User: The target is the DUF1127 domain-containing protein from Marinobacter.

Target sequence: MLKTTEQRATASMHPLAAMWERYSRRQQFRRMARHLLREKDDTLSDLGYDRHDLEGALRLPISTDAMQYIEMQRSKHAEEARRQRRRATTG

Starting binder: MAEEERRRLEYELQELLKQLRIIARRMRKAAESGGSPEEEEELESERISYLKEYIRVLARLRRVEAELAAA

This is the structural model for those sequences.
């Protein structure tokens, strides 16, 4: 049986359930990215997402965390914008 | 039935998207005005909560759409 005790479980002794939940969550996020690509550019820009970043996340291997990738790209764009504003106001 | 549920879920997704846009605008304002780290952390936590709910509602919508396609 696949339910062997590993050293990772804290609240639940169901390692397959935890792994499946994580996999399912990543698949749900990929579906979210596909759905967001149907939205207008204005909407995506308001959310801080770039269409190319969403498309890039969908090209990642299925085992990767697409949510982490997209959120990292969003944070990178926000930091870049802050840097440009600091430069404009330096004086 | 399922068609009505589909429309309700689509409406709910659009409402969640509006909330996410509002939060994102608030975060940009806080960053521009040098808002406190506590304020920015609260906004980010709220954004993640709405993002998770958007994903949950989308999963339900996909199940309803699959039921409609099978019928």
């Amino acid at each position: 049986m696949l339910k062997t005790t590993e050293q990772r479980a804290t609240a639940s002794m169901h390692p397959l359930a935890a792994m499946w939940e994580r996999y399912s969550r990543r698949q749900q996020f990929r579906r979210m990215a596909r759905h967001l690509l149907r939205e207008k550019d204005d909407t995506l820009s308001d959310l801080g997402y770039d269409r190319h970043d969403l498309e890039g996340a969908l090209r990642l291997p299925i085992s990767t965390d697409a949510m982490q990738y997209i959120e990292m790209q969003r944070s990178k764009h926000a930091e870049e914008a802050r840097r440009q504003r600091r430069r404009a106001t330096t004086g | 039935m399922a068609e009505e549920e589909r429309r309700r879920l689509e409406y709910e997704l659009q409402e969640l998207l509006k909330q996410l846009r509002i939060i994102a605008r608030r975060m940009r304002k806080a960053a521009e005005s040098g808002g406190s780290p506590e304020e920015e952390e609260e906004l980010e936590s709220e954004r993640i909560s709405y993002l998770k709910e958007y994903i949950r509602v989308l999963a339900r919508l996909r199940r309803v759409e699959a039921e409609l396609a099978a019928a």

Expert: All structures and binding effects here are computed, reflecting a prediction model's judgment of the interface rather than any measurement.

User: What do the mutations I48E and R62F do in the first trial?

Expert: They are predicted to improve binding greatly, and this design becomes the parent. On the binder's second helix, I48 only grazed target M67, whereas E48 forms a salt bridge with target R74. R62 lay against target R31, and F62 spreads across R31, M32 and H35. Replacing a positive charge beside an arginine with an aromatic ring plausibly helps, but the pose also shifts, and neither mutation can be credited alone.

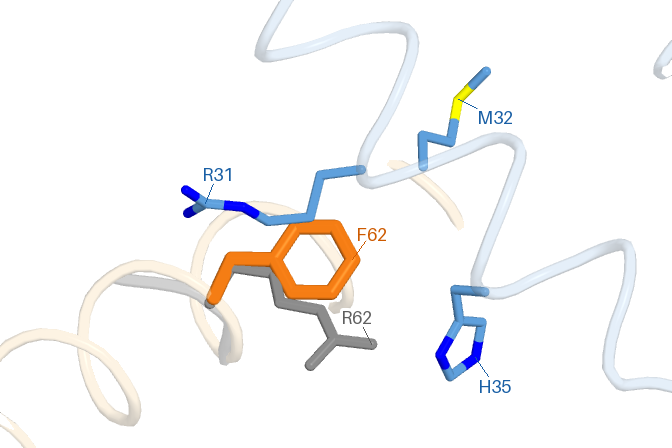
R62F by target R31, M32 and H35, with the old binder laid onto the new pose: old side chain gray, new orange, target residues blue. Throughout, dashed lines are the polar contacts of just the one model drawn; only those that persist from model to model count as bonds in the text.

User: What about L20A with E48L?

Expert: The pair ranks far worse, so the parent stays. Binder L20, on the first helix, rested against target L47, and E48 paired with target R74. Alanine shortens the hydrophobic contact and leucine cannot form the salt bridge, but the model finds no reliable placement for this binder, leaving the new contacts unknown.

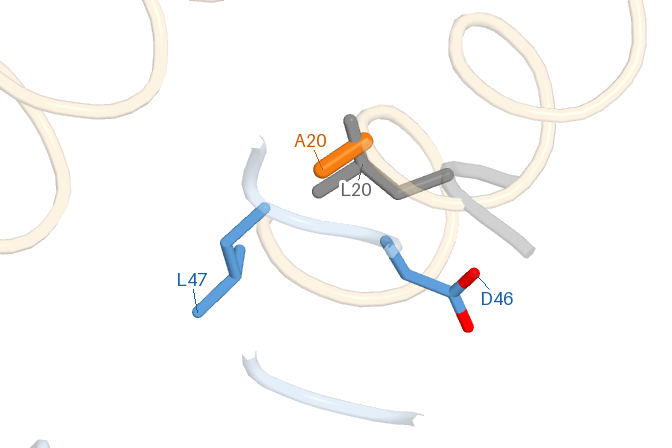
L20A near target D46 and L47.

User: And L20I with A24G?

Expert: This is a poorer predicted binder and is set aside. I20 still meets target L47 and adds D46, while G24 mostly gives up alanine's contact with D46. Binder F62 also loses target H35. Either isoleucine's different branching or the missing methyl group could matter.

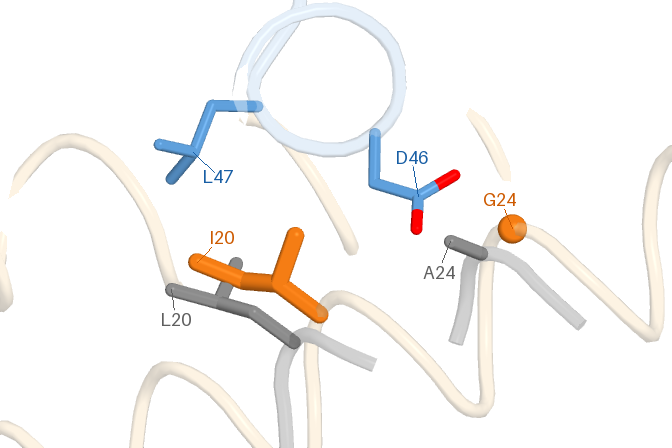
L20I and A24G beside target D46 and L47.

User: How does L20F fare alone?

Expert: It is predicted to impair binding severely, and the parent is unchanged. The ring touches target D46 as well as L47, so contact is not lacking. Perhaps it is too bulky here, or sits poorly beside the charged aspartate.

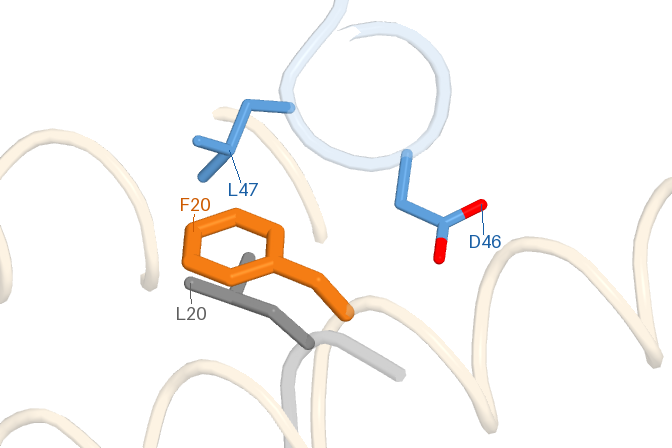
L20F beside target D46 and L47.

User: What does A31E do?

Expert: The model makes it much less likely to bind, so it is dropped. On the binder's first helix, E31 keeps alanine's contact with target R85 and adds a salt bridge, while binder F62 loses target H35. That apparently favorable charge pairing leaves the large decline unexplained.

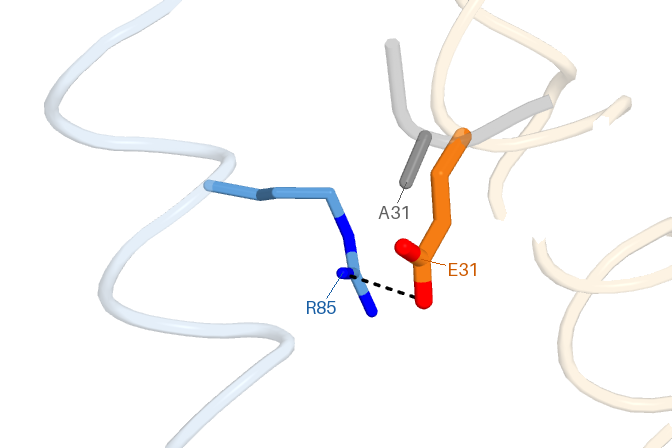
A31E next to target R85.

User: What if A24G is made by itself?

Expert: It is predicted to be harmless, though with no gain the parent stays. The contact with target D46 fades, and binder R47 picks up target L47. This points to L20I as the likelier culprit in the earlier pair. Binder F62 loses target H35 here too, so that loss probably does not explain the earlier declines.

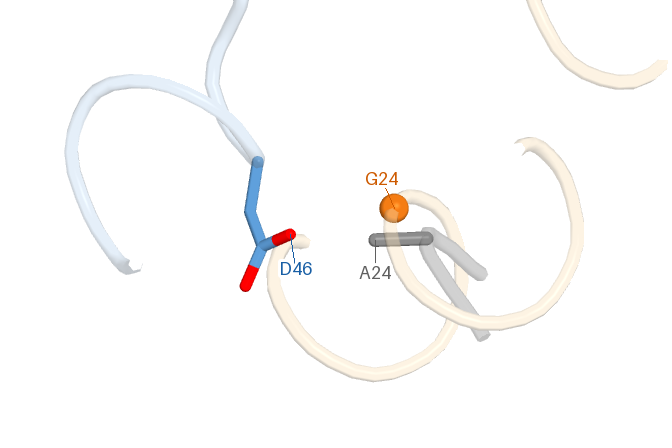
A24G next to target D46.

User: How about I55L?

Expert: It is predicted to be helpful and joins the parent. Both side chains lie against target M32 from the binder's second helix, and elsewhere binder E65 gains a salt bridge with target R31. Leucine branches farther from the backbone and generally suits helices better, which may let this stretch settle more comfortably.

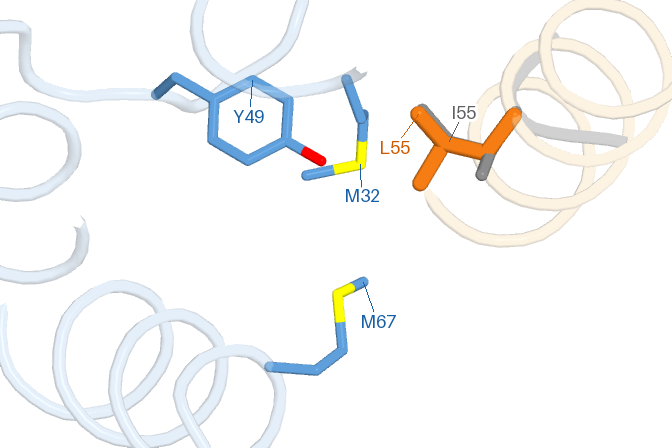
I55L with target M32, Y49 and M67.

User: What happens with E44Q, L51G, L58I and F62I together?

Expert: They rank far worse and are discarded. In the parent, E44 pairs with target R82, L51 meets target L47 and Y49, L58 covers M32 and H35, and F62 covers R31 and M32. The mutant cannot be placed with confidence. Removing a charge while trimming or reshaping the hydrophobic face probably costs too much, though individual blame is unclear.

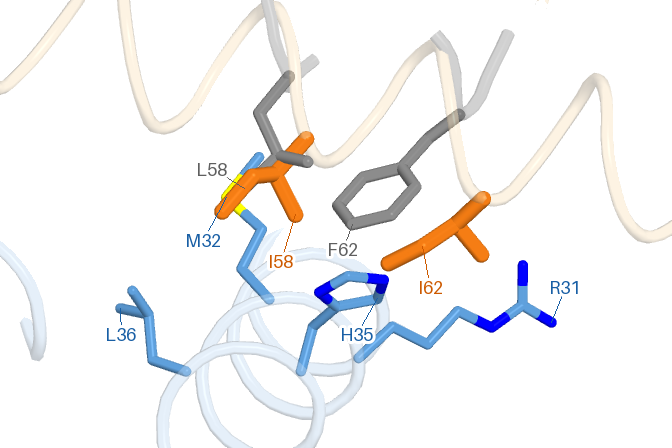
F62I and L58I near target R31, M32, H35 and L36.

User: What does L20F do now that the parent carries L55?

Expert: It again gives a poorer predicted binder and is not kept. F20 touches target D46 and L47, but binder R21 loses its hydrogen bond to target T43, binder R28 its salt bridge to D46, and binder L51 its contact with L47. The larger ring seems to unsettle its neighbors.

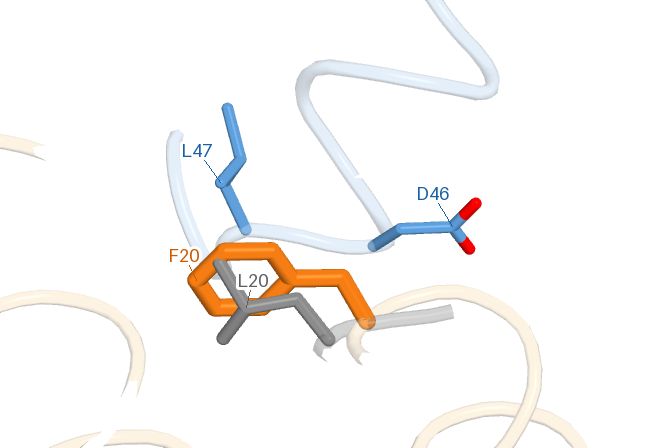
L20F in the L55 parent, beside target D46 and L47.

User: And P37E with E41D?

Expert: Predicted binding is about the same, so the parent stands. Neither original residue on the binder's second helix holds a steady target contact. E37 makes none either and D41 only brushes target R82, so the interface changes little.

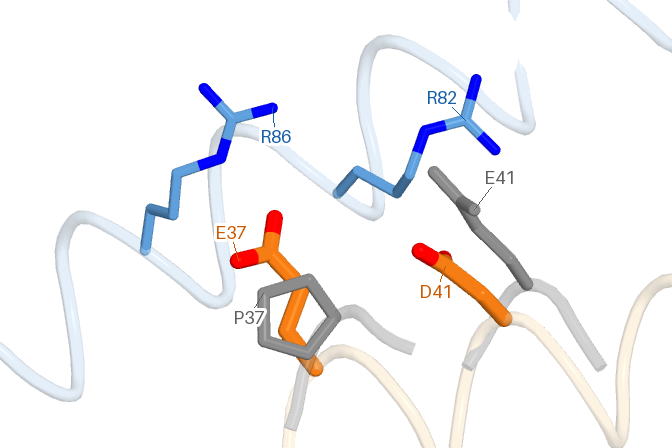
P37E and E41D near target R82 and R86.

User: What about A31D, E44L, R63D and A66D?

Expert: The set is predicted to be neutral and is not adopted. D31 meets target R85 more fully than alanine did, and D66, at a previously uninvolved position, forms a salt bridge with target R31. However, L44 gives up the salt bridge to target R82, and binder R21 loses its hydrogen bond to target T43. Position 63 has no steady contact either way. Gains and losses may cancel, and an acid at binder position 31 is evidently not always costly.

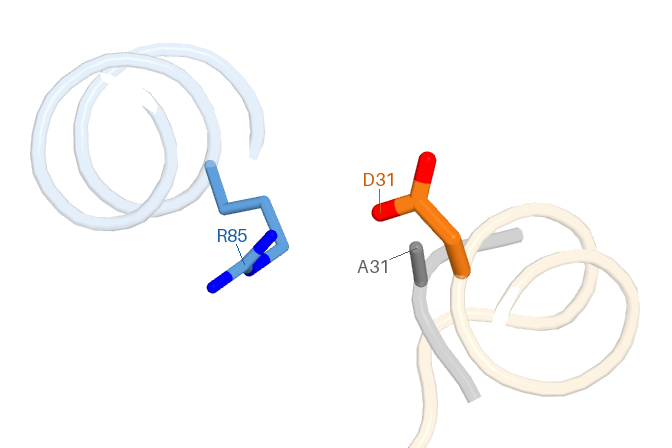
A31D next to target R85.

User: How do A24G and L51F fare?

Expert: They rank about level with the parent, which is retained. G24 again loosens from target D46, and position 51 trades target L47 and Y49 for M32 and M67. As the pose shifts, binder R21 gains a salt bridge to D46, while binder E40 and E44 lose theirs to target R85 and R82. The ring seems to find alternative hydrophobic partners without a net benefit.

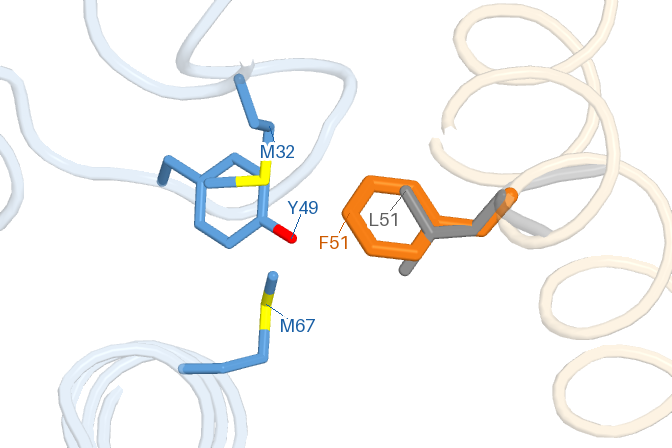
L51F with target M32, Y49 and M67, the old binder laid onto the new pose.

User: What comes of A24M, R28Q, L51R and L55A?

Expert: They are predicted to impair binding, so none is kept. The pose moves, M24 scarcely reaches target D46, and Q28 loses arginine's salt bridge to it. R51 keeps target L47 and hydrogen-bonds to the backbone of S45 and D46, but brings positive charge near target R74. A55 leaves target M32 and only skims Y49. The new polar contacts may not repay the lost hydrophobic cover and added repulsion.

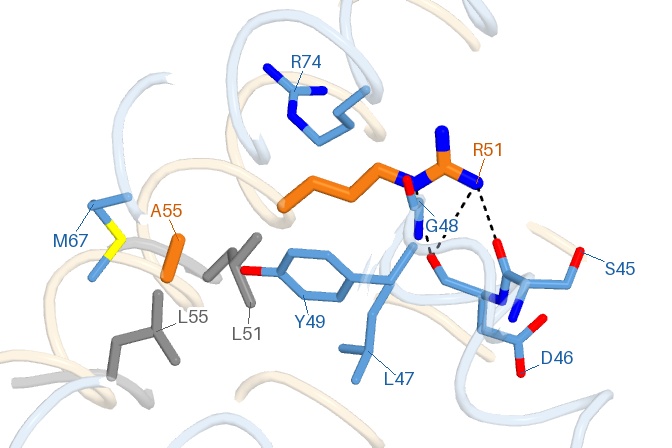
L51R and L55A among target S45, D46, L47, G48, Y49, M67 and R74.

User: What does P37E do alone?

Expert: Predicted binding hardly changes, and the parent stays. Proline had no steady partner, whereas E37 lies against target R86 and forms a salt bridge with it. An exposed charge pair may contribute little because water competes for both partners.

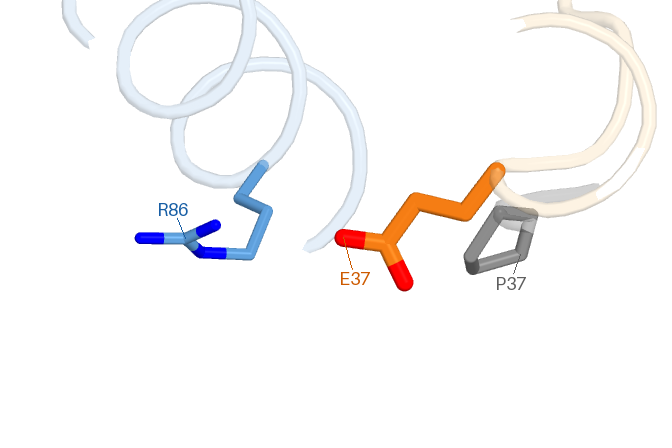
P37E next to target R86.

User: And A31L with L55K?

Expert: This design is far less likely to bind, by the model, and is dropped. L31 loses alanine's faint contact with target R85. K55 keeps target M32, adds M67 and pairs with E71, but sits near the positive R74. The pose shifts, pulling binder L51 off target L47 and L58 off H35. A charge within this hydrophobic face is a plausible cause, although it is not tested alone.

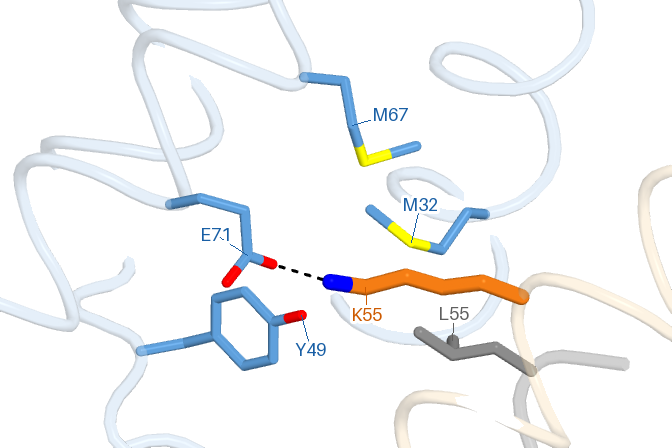
L55K with target M32, Y49, M67 and E71.

User: What about P37E, E40M, A59F and A66D?

Expert: They are predicted to improve binding and become the new parent. M40 replaces glutamate's salt bridge to target R85 with side-chain packing, while E37 and the existing binder E44 now pair with that arginine. Positions 59 and 66 had no steady partners, but F59 now lies on target Q28 and M32, and D66 pairs with target R31. P37E was neutral alone and A66D belonged to a neutral set, so F59 or M40 may matter, but neither is isolated.

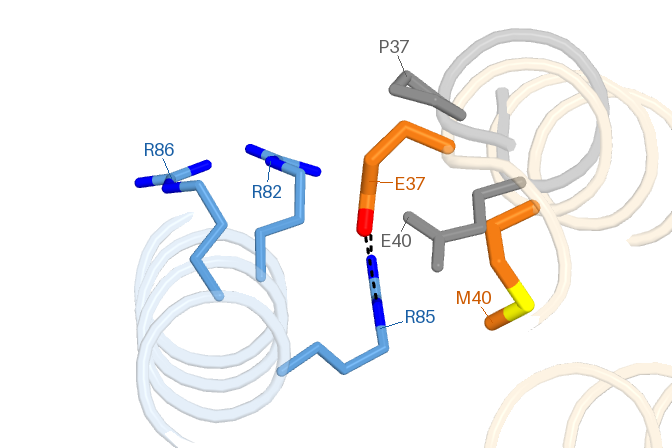
E40M and P37E near target R82, R85 and R86.

User: Which design is best overall?

Expert: That last one, carrying P37E, E40M, I48E, I55L, A59F, R62F and A66D. It is a far better predicted binder than the start, with a confidently modelled interface.

Final binder: MAEEERRRLEYELQELLKQLRIIARRMRKAAESGGSEEEMEELESERESYLKEYLRVLFRLFRVEDELAAA

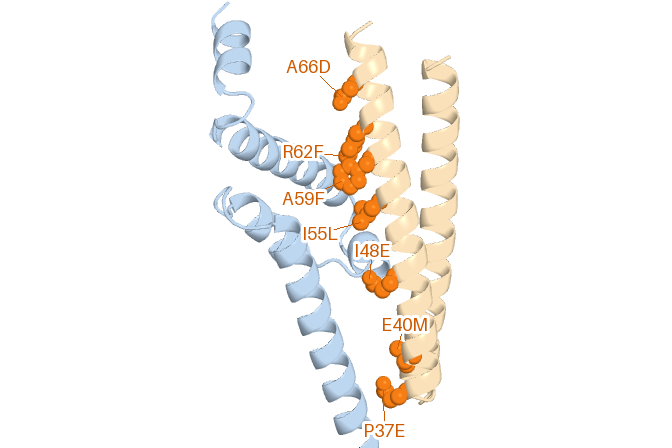
The final complex, target pale blue and binder pale orange, with side chains that differ from the start as orange spheres.

User: What does this target want from a binder?

Expert: The predictions favor a hydrophobic face bordered by complementary charges. Binder L55, L58, F59 and F62 gather around target M32, while L17, L20 and L51 cover target L47. The clearest evidence from single mutations favors leucine over isoleucine at 55 and over phenylalanine at 20.

Around that face, the best design places acids against target arginines: E48 with R74, E65 and D66 with R31, and E37 and E44 with R85, E44 also reaching R82. Binder R28 pairs with target D46, while R21 and Y54 hydrogen-bond to target T43 and H35.

The predictions argue against replacing binder L20, putting glutamate at 31 and, less directly, shrinking the hydrophobic face or placing positive charges at 51 or 55. An extra salt bridge alone does not reliably improve predicted binding.